A minibinder against the bacterial ferric uptake regulator (Fur)

The starting design is an 85-residue helical minibinder that sets its third, fourth and fifth helices against a bacterial ferric uptake regulator of the Fur family. Every structure and outcome here is a computer prediction, and none has been confirmed by experiment.

Target sequence: MRKEYSTKSRKIILEYMENNKDKHFTAADINDYLSKNNISINLATVYRNLDKYTEEGLLMKYKSLDGKSFLYQFINKDSKCFNHLHMQCKNCGKIIHMECDFMEDISTHLYNHHGFKLSCDGSVLMGICKECERNL

Starting design: SMSVDEVFEKVKALLEKDGVKIPPEKIYQVVEELKRKYPTEKALRKFVHDEDKHEDEIAAMGKKFGMTYEEVMNVADYWYLVLLQ

The two are predicted to dock like this:
């Protein structure tokens, strides 16, 4: 029935996210998972749920470096800082999650000294990761 | 913005590509109804994201056009996919 359909789609996608919380994934990755497990949820439904969860702050959405696809990654909400600040390497594309106590200091500094309230929707800082910098 | 006919053709093609079987006349009826109610891309995107707030409306559309709730949402979700392109 209508509530069962919405709950089924949401539950299955959330389970995939929880089982893959330490890595990024695409809508195609979820679609492959669904096919292997004979779960009849269509790709368009996967996309809308991923985008909904991105809006709700459960996922970080970012473009692949080649621009051909969107990557999603689970935002762990167990941290006090809500893990709202992410860093993407311009060279290799990896996402680094700032999950340390320093996140609260950053938020306080931005508000008190610059009059800016950092958004909970997952801002991204662009830079170069240590591994890529070593290989320059 | 896209016309009803343009949306219908793109949605129908994507549904066929993914093997989702919905009679073309019912696809058209849902597209036409949603275009009338949600005429902008922003409004349609919000409708699809807020499915849980529109469950009664979606069910009523299904009853009106002889479709399941799931079939109506598949048409809407595939329109959303068209907007992503």
């Amino acid at each position: 029935m209508r509530k069962e359909y919405s709950t089924k789609s949401r539950k299955i996608i959330l389970e995939y996210m929880e089982n893959n919380k330490d890595k990024h994934f695409t809508a195609a990755d979820i679609n492959d998972y669904l096919s292997k497990n004979n779960i009849s949820i269509n790709l368009a439904t996967v996309y809308r749920n991923l985008d909904k969860y991105t809006e709700e702050g459960l996922l970080m959405k970012y473009k692949s470096l080649d621009g051909k696809s969107f990557l999603y990654q689970f935002i762990n909400k167990d941290s006090k800082c809500f893990n709202h600040l992410h860093m993407q390497c311009k060279n290799c594309g990896k996402i680094i999650h700032m999950e340390c106590d320093f996140m609260e200091d950053i938020s306080t500094h931005l508000y008190n000294h610059h009059g800016f309230k950092l958004s909970c929707d997952g801002s991204v800082l662009m830079g170069i990761c240590k591994e890529c910098e070593r290989n320059l | 913005s896209m016309s009803v006919d343009e949306v219908f053709e793109k949605v129908k093609a994507l549904l066929e590509k993914d093997g989702v079987k919905i009679p073309p006349e019912k696809i058209y009826q849902v597209v036409e109804e949603l275009k009338r109610k949600y005429p902008t891309e922003k409004a349609l995107r919000k409708f699809v994201h807020d499915e849980d707030k529109h469950e009664d409306e979606i069910a009523a559309m299904g009853k009106k056009f002889g479709m399941t709730y799931e079939e109506v949402m598949n048409v809407a979700d595939y329109w959303y996919l068209v907007l992503l392109q």

On binder helix 5, Asp77 hydrogen-bonds to target Thr45 and pairs with target Arg48, Tyr80 hydrogen-bonds to target Asp51, and Leu81 and Leu84 rest against target Tyr47. Binder helix 3 brings His49 to target Asp51, Lys52 and Glu55. On binder helix 4, Glu51 and Asp56 form salt bridges with target Arg48 and Arg2, respectively. Each change below is made to the binder, on the running best.

1. The variant with p.Val20Ala and p.Ala59Ser underperforms the starting design in silico and is dropped. Binder Val20, in a loop, only grazes target Asn42, while binder Ala59 lies against target Arg2. The changes shrink one side chain and make the other polar, but the variant cannot be placed reliably, so contacts do not explain the loss.

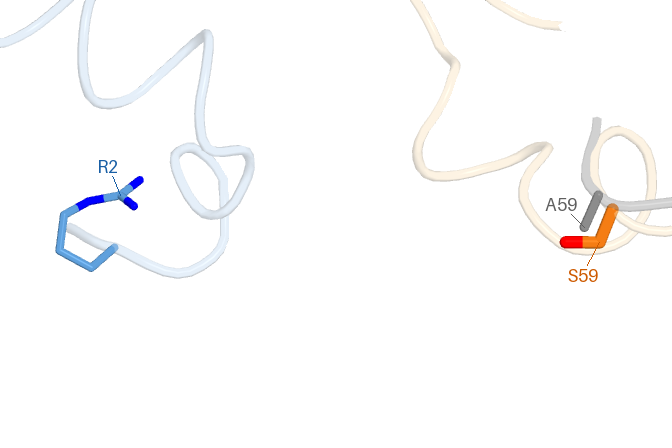
The p.Ala59Ser change beside target Arg2, with the old side chain gray, the new one orange and the target's residue blue. Each close-up shows one of several predicted models, with close polar atoms joined by dashes; the text goes by what most predictions agree on, which may be fewer bonds.

2. Combining p.Ala59Val, p.Asp77His and p.Tyr80Trp puts the design far behind in the prediction, and the start remains the running best. No dependable pose emerges. Histidine at binder position 77 removes the negative charge facing target Arg48, and tryptophan at 80 adds bulk beside target Asp51. Either could hurt, as could the branched valine near target Arg2.

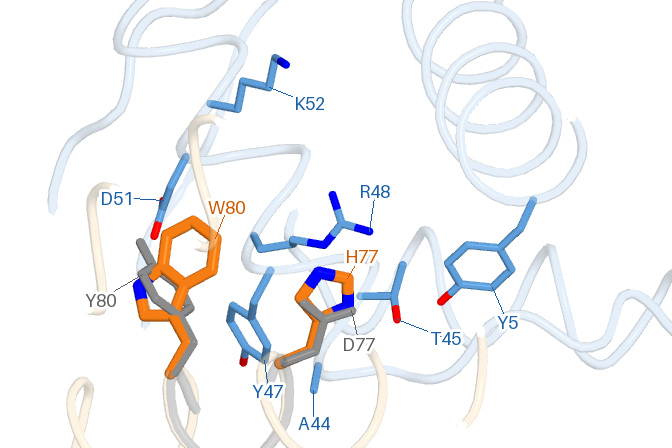
The p.Asp77His and p.Tyr80Trp changes, laid onto the earlier design's pose near target Thr45, Arg48 and Asp51.

3. With p.Glu70Gln and p.Tyr80His, the variant comes out far ahead in the prediction and becomes the running best. Binder Gln70 touches target Tyr5 more lightly than the glutamate, while binder His80 keeps tyrosine's packing against target Arg48 and Asp51 and its hydrogen bond to the latter. Binder Arg45, His49 and Leu84 all gain contacts with target Asp51, although binder Asp56 and Ala59 loosen from target Arg2. The smaller ring may let its neighbours gather around that aspartate, but neither change is tested alone.

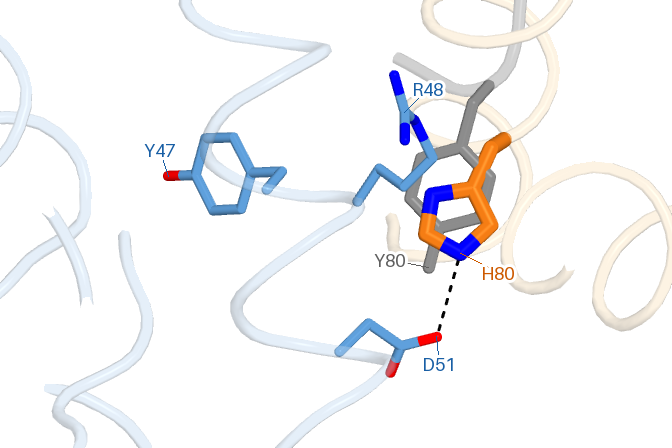
The p.Tyr80His change among target Tyr47, Arg48 and Asp51.

4. The p.Leu81Lys variant is expected to be a much weaker binder and is not kept. Lysine lies against target Ala44 and Tyr47 just as leucine does, and binder His49 loses its packing against target Glu55. The likely cost is burying a charge on a methyl group and an aromatic ring, a surface better suited to a nonpolar partner.

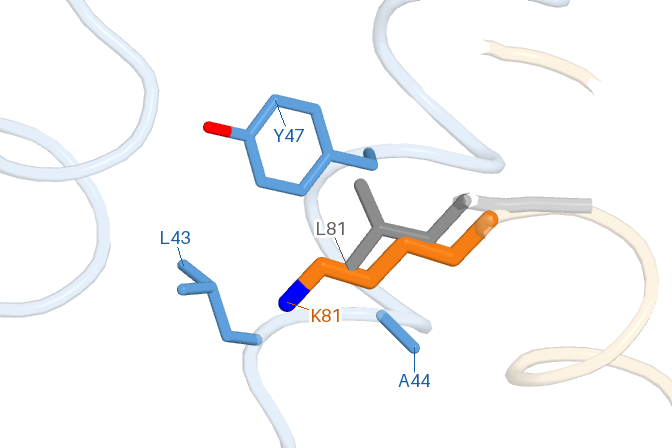
The p.Leu81Lys change facing target Leu43, Ala44 and Tyr47.

5. Together, p.Arg45Tyr, p.His80Phe and p.Leu84Asn underperform by a wide margin in silico, leaving the running best unchanged. Each takes something from target Asp51: binder Tyr45 loses the salt bridge, Phe80 packs without a hydrogen bond, and Asn84 only brushes it while also leaving target Tyr47. Depriving that carboxylate of polar partners plausibly outweighs a new contact between binder Tyr69 and target Tyr5.

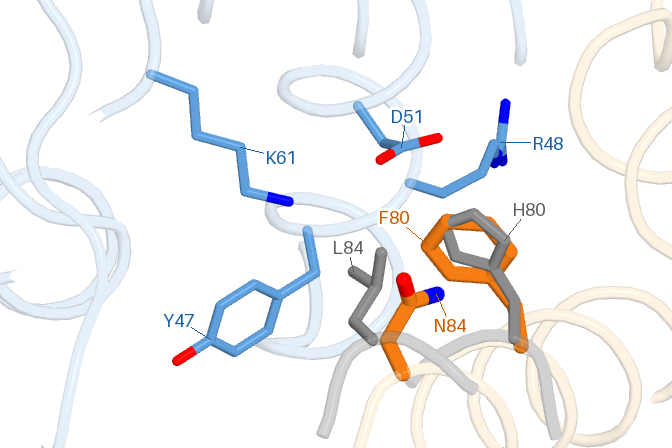
The p.His80Phe and p.Leu84Asn changes with target Tyr47, Arg48, Asp51 and Lys61.

6. A variant carrying p.Val20Leu, p.Asn74Tyr and p.Asp77Met comes out behind in the prediction and is set aside. Binder Leu20 still only grazes target Asn42, and binder Tyr74 trades a hydrogen bond to that residue for packing. Binder Met77 spreads across target Tyr5, Ala44, Thr45 and Arg48 but gives up the aspartate's hydrogen bond and salt bridge. Broader packing seems a poor substitute for these polar links.

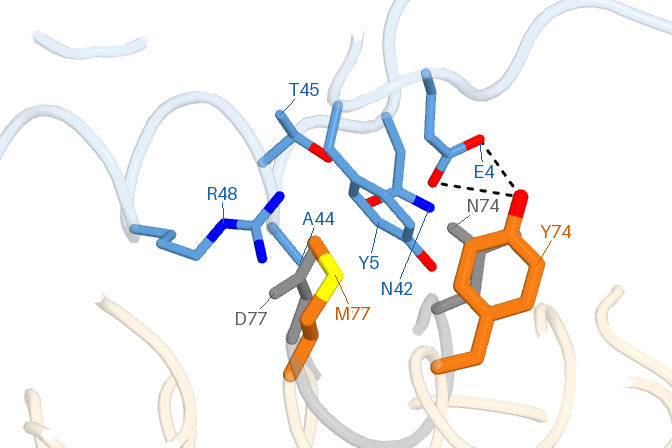
The p.Asp77Met and p.Asn74Tyr changes near target Tyr5, Asn42, Ala44, Thr45 and Arg48.

7. Pairing p.Asp52Tyr with p.Leu84Tyr is expected to give a weaker binder, so neither is kept. Binder Tyr84 preserves leucine's packing and adds hydrogen bonds to target Lys61 and Tyr72. Binder position 52, however, loses a salt bridge to target Arg10, and its tyrosine hardly reaches target Lys52. The lost charge may cost more than the new bonds return, or the larger ring at 84 may itself fit less well.

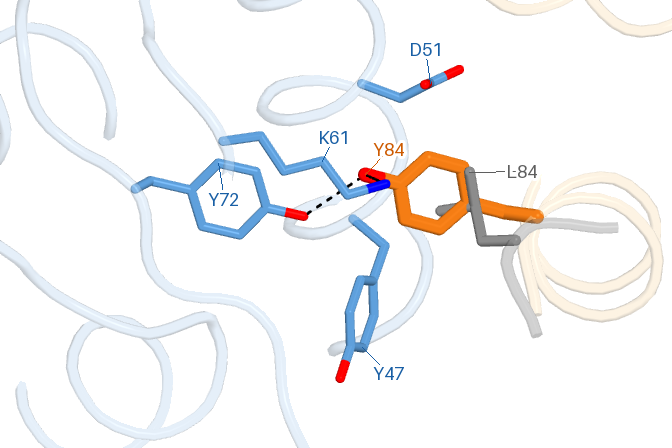
The p.Leu84Tyr change with target Tyr47, Asp51, Lys61 and Tyr72.

8. The p.Glu71Asp variant comes out about level in the prediction and is not adopted. Neither acid holds a steady contact with the target from this spot on binder helix 5. A salt bridge appears between binder Arg45 and target Glu55, without evident benefit.

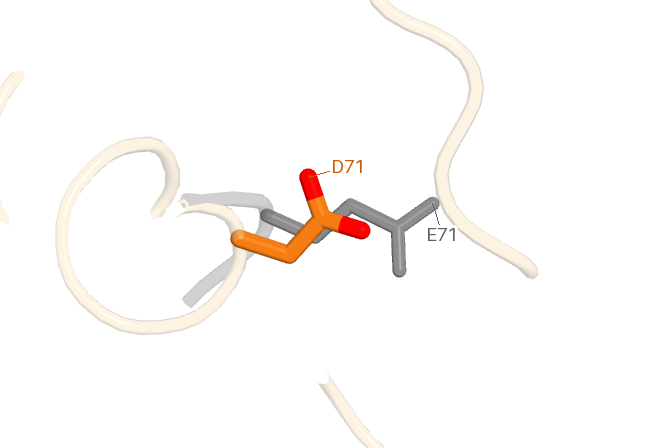
The p.Glu71Asp change, with no target residue close enough to draw.

9. With p.Leu83Ile, performance in silico is essentially unchanged, and the running best stands. Although it neighbours binder Leu84 at the interface, position 83 makes no lasting target contact with either side chain, which probably explains the tolerance.

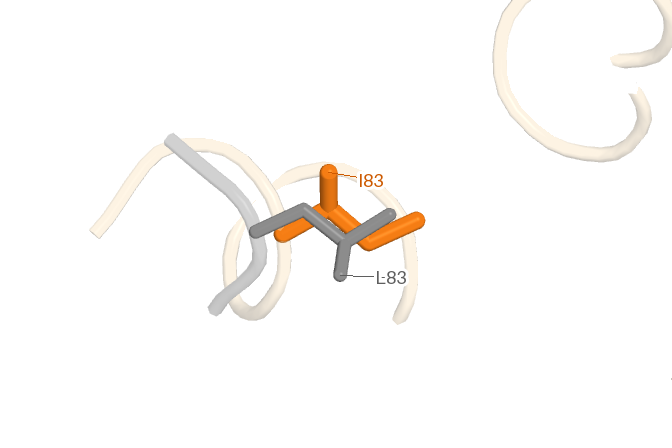
The p.Leu83Ile change, with no target residue near enough to appear.

10. The variant with p.Ala59Glu, p.Asp77Glu and p.Leu84Phe outperforms the running best in silico and replaces it. Binder Glu59 forms a salt bridge with target Arg2, which alanine scarcely reaches. Binder Glu77 leaves target Ala44 but keeps the bonds to target Thr45 and Arg48, while binder Phe84 loses target Tyr47 and only skims target Asp51 and Lys61. Elsewhere, binder Glu51 gains target Lys3 and Ser6, and binder Asn74 loses its hydrogen bond to target Asn42. Better charge matching at the target's basic N-terminus may contribute to the gain.

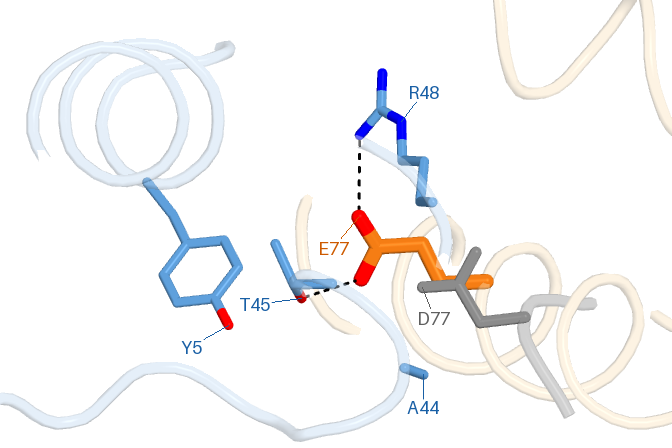
The p.Asp77Glu change beside target Tyr5, Ala44, Thr45 and Arg48.

11. The reversion p.Phe84Leu comes out ahead in the prediction and is carried forward. Binder Leu84 again nestles against target Tyr47 and Asp51, while binder His49 loses a backbone hydrogen bond to target Lys52. Leucine apparently fits this site better than the rigid ring, which suggests that the previous gain comes from one or both glutamates.

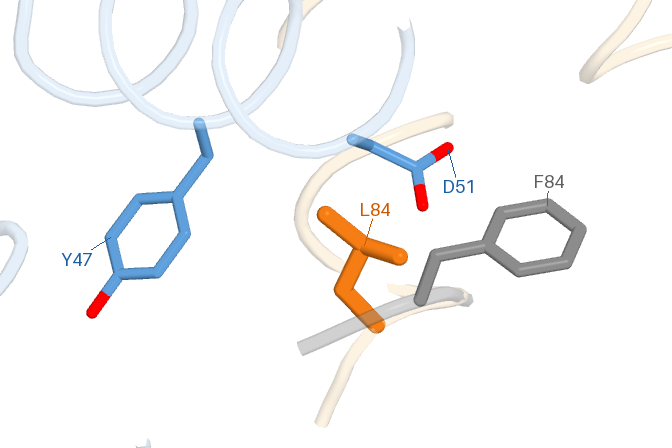
The p.Phe84Leu change next to target Tyr47 and Asp51.

12. Introducing p.Glu55Arg, p.Glu59Asp and p.Gln70Ile is expected to make a far weaker binder, and the variant is dropped. Binder Arg55 still touches target Arg2 and Lys3, but puts a like charge where glutamate forms salt bridges with both. The shorter binder Asp59 also loses its bridge to target Arg2, while binder Ile70 meets target Tyr5 as glutamine does. Broken charge pairing is a likely cause, though the isoleucine cannot be cleared.

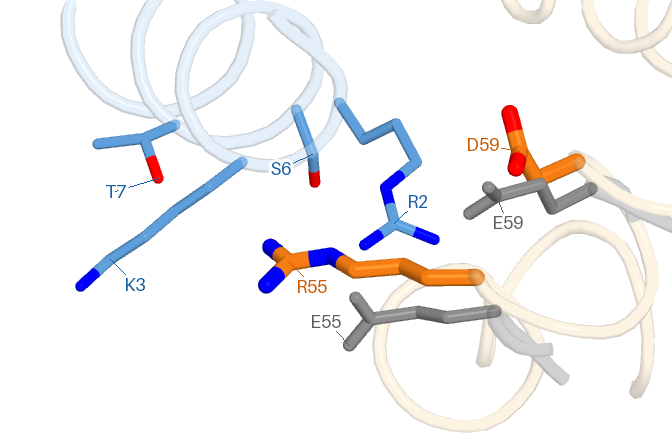
The p.Glu55Arg and p.Glu59Asp changes near target Arg2, Lys3, Ser6 and Thr7.

13. On its own, p.Tyr69Asp underperforms heavily in silico, so tyrosine stays. Binder Tyr69 lies along target Arg2 and Lys3, whereas aspartate reaches only the arginine. Binder Asp52 and Asp56 lose their salt bridges to this pair, although binder Glu51 gains one with target Arg2. The ring may support these long basic side chains where the surrounding acids can reach them, a job another negative charge does not do.

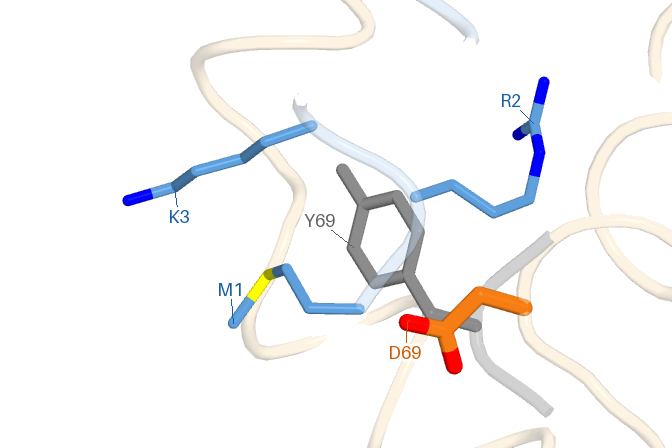
The p.Tyr69Asp change with target Met1, Arg2 and Lys3.

14. The combination of p.Glu55Asp and p.Gln70Ile falls far behind in the prediction and is not kept. Binder Asp55 retains the charge but merely rests against target Arg2, with no salt bridge to it or to target Lys3. Binder Ile70 still contacts target Tyr5. Reach appears to matter at binder position 55, but both variants that alter it also carry Ile70, so the blame is uncertain.

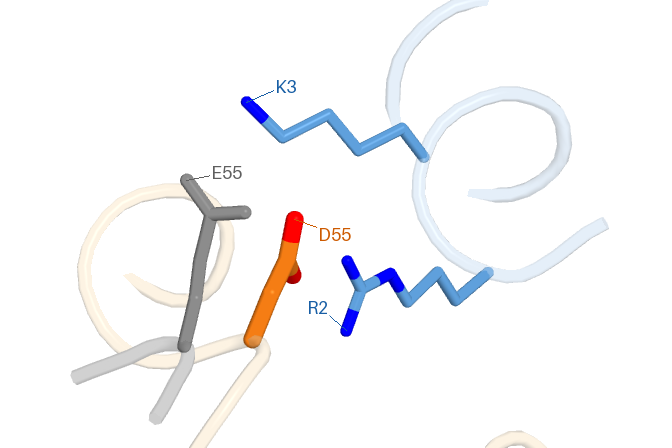
The p.Glu55Asp change beside target Arg2 and Lys3.

15. With p.Asp52Asn and p.Leu81Val, the design is expected to be a much weaker binder, and the running best holds. Neutral binder Asn52 loses both packing and a salt bridge with target Lys3, and binder Glu51 and Tyr69 lose that lysine too. Binder Val81 still meets target Ala44 and Tyr47, though perhaps less snugly than leucine. Lost charge and reduced bulk could each contribute.

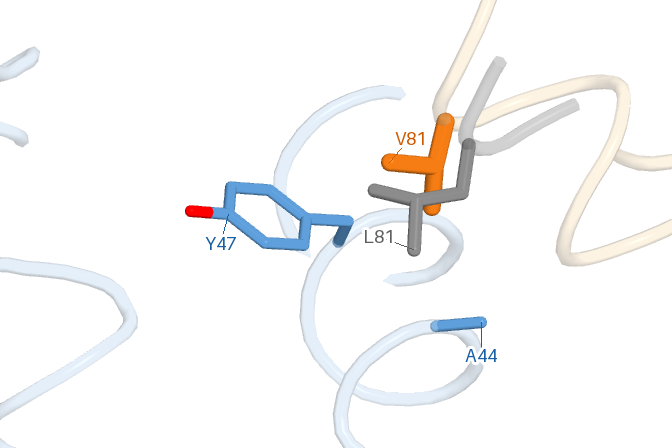
The p.Leu81Val change facing target Ala44 and Tyr47.

16. The variant with p.His49Asp and p.Leu81Phe greatly underperforms in silico and is discarded. In the running best, binder His49 hydrogen-bonds to target Asp51 and Glu55, acids that would tend to repel an aspartate. Phenylalanine might also crowd target Ala44 and Tyr47, where leucine packs. Both explanations are tentative because the variant has no reliable pose.

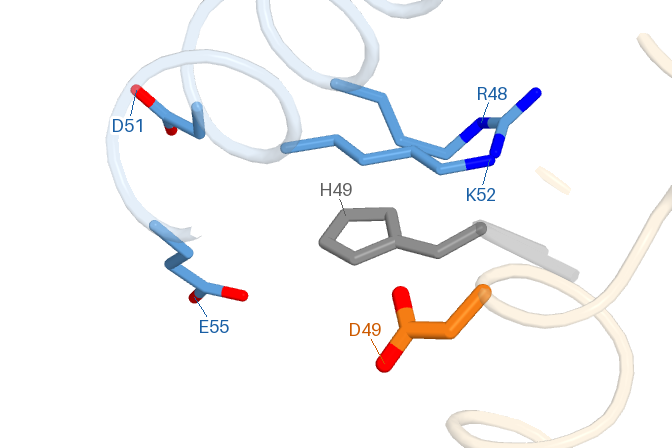
The p.His49Asp change near target Arg48, Asp51, Lys52 and Glu55.

The overall best is variant 11, which carries p.Ala59Glu, p.Glu70Gln, p.Asp77Glu and p.Tyr80His. It comes out far ahead of the start in the prediction, and its interface is modelled with confidence.

Final design: SMSVDEVFEKVKALLEKDGVKIPPEKIYQVVEELKRKYPTEKALRKFVHDEDKHEDEIEAMGKKFGMTYQEVMNVAEYWHLVLLQ

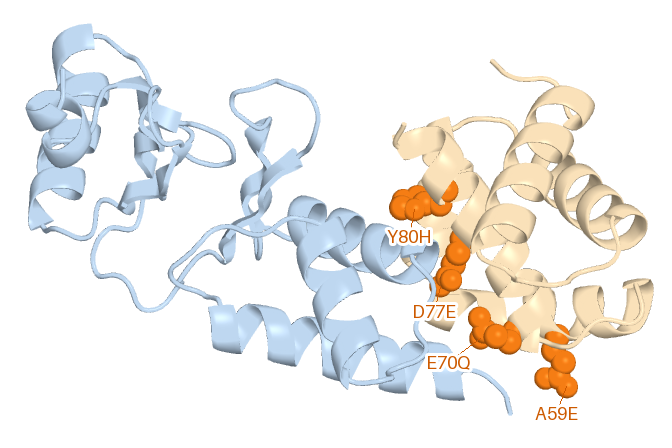
The whole final complex, with the target pale blue, the binder pale orange and the side chains that differ from the start as orange spheres.

The predictions favor a binder that surrounds target Arg2 and Lys3 with acids, here binder Asp52, Glu55, Asp56 and Glu59, backed by the aromatic ring of binder Tyr69. At the centre, they favor a carboxylate at binder position 77 for target Thr45 and Arg48, with binder Glu51 sharing the arginine. Target Asp51 is best served by positive or hydrogen-bonding partners, here binder Arg45, His49 and His80, although the gain with His80 is inseparable from that with Gln70. Binder leucines at 81 and 84 suit the patch formed by target Ala44 and Tyr47, while binder positions 71 and 83 tolerate conservative changes.

The clearest things to avoid on the binder, each tested alone, are lysine at 81, aspartate at 69 and phenylalanine at 84. Less directly, the combined variants argue against shortening, neutralizing or reversing the helix 4 acids, removing the charge at 77, or taking polar partners away from target Asp51.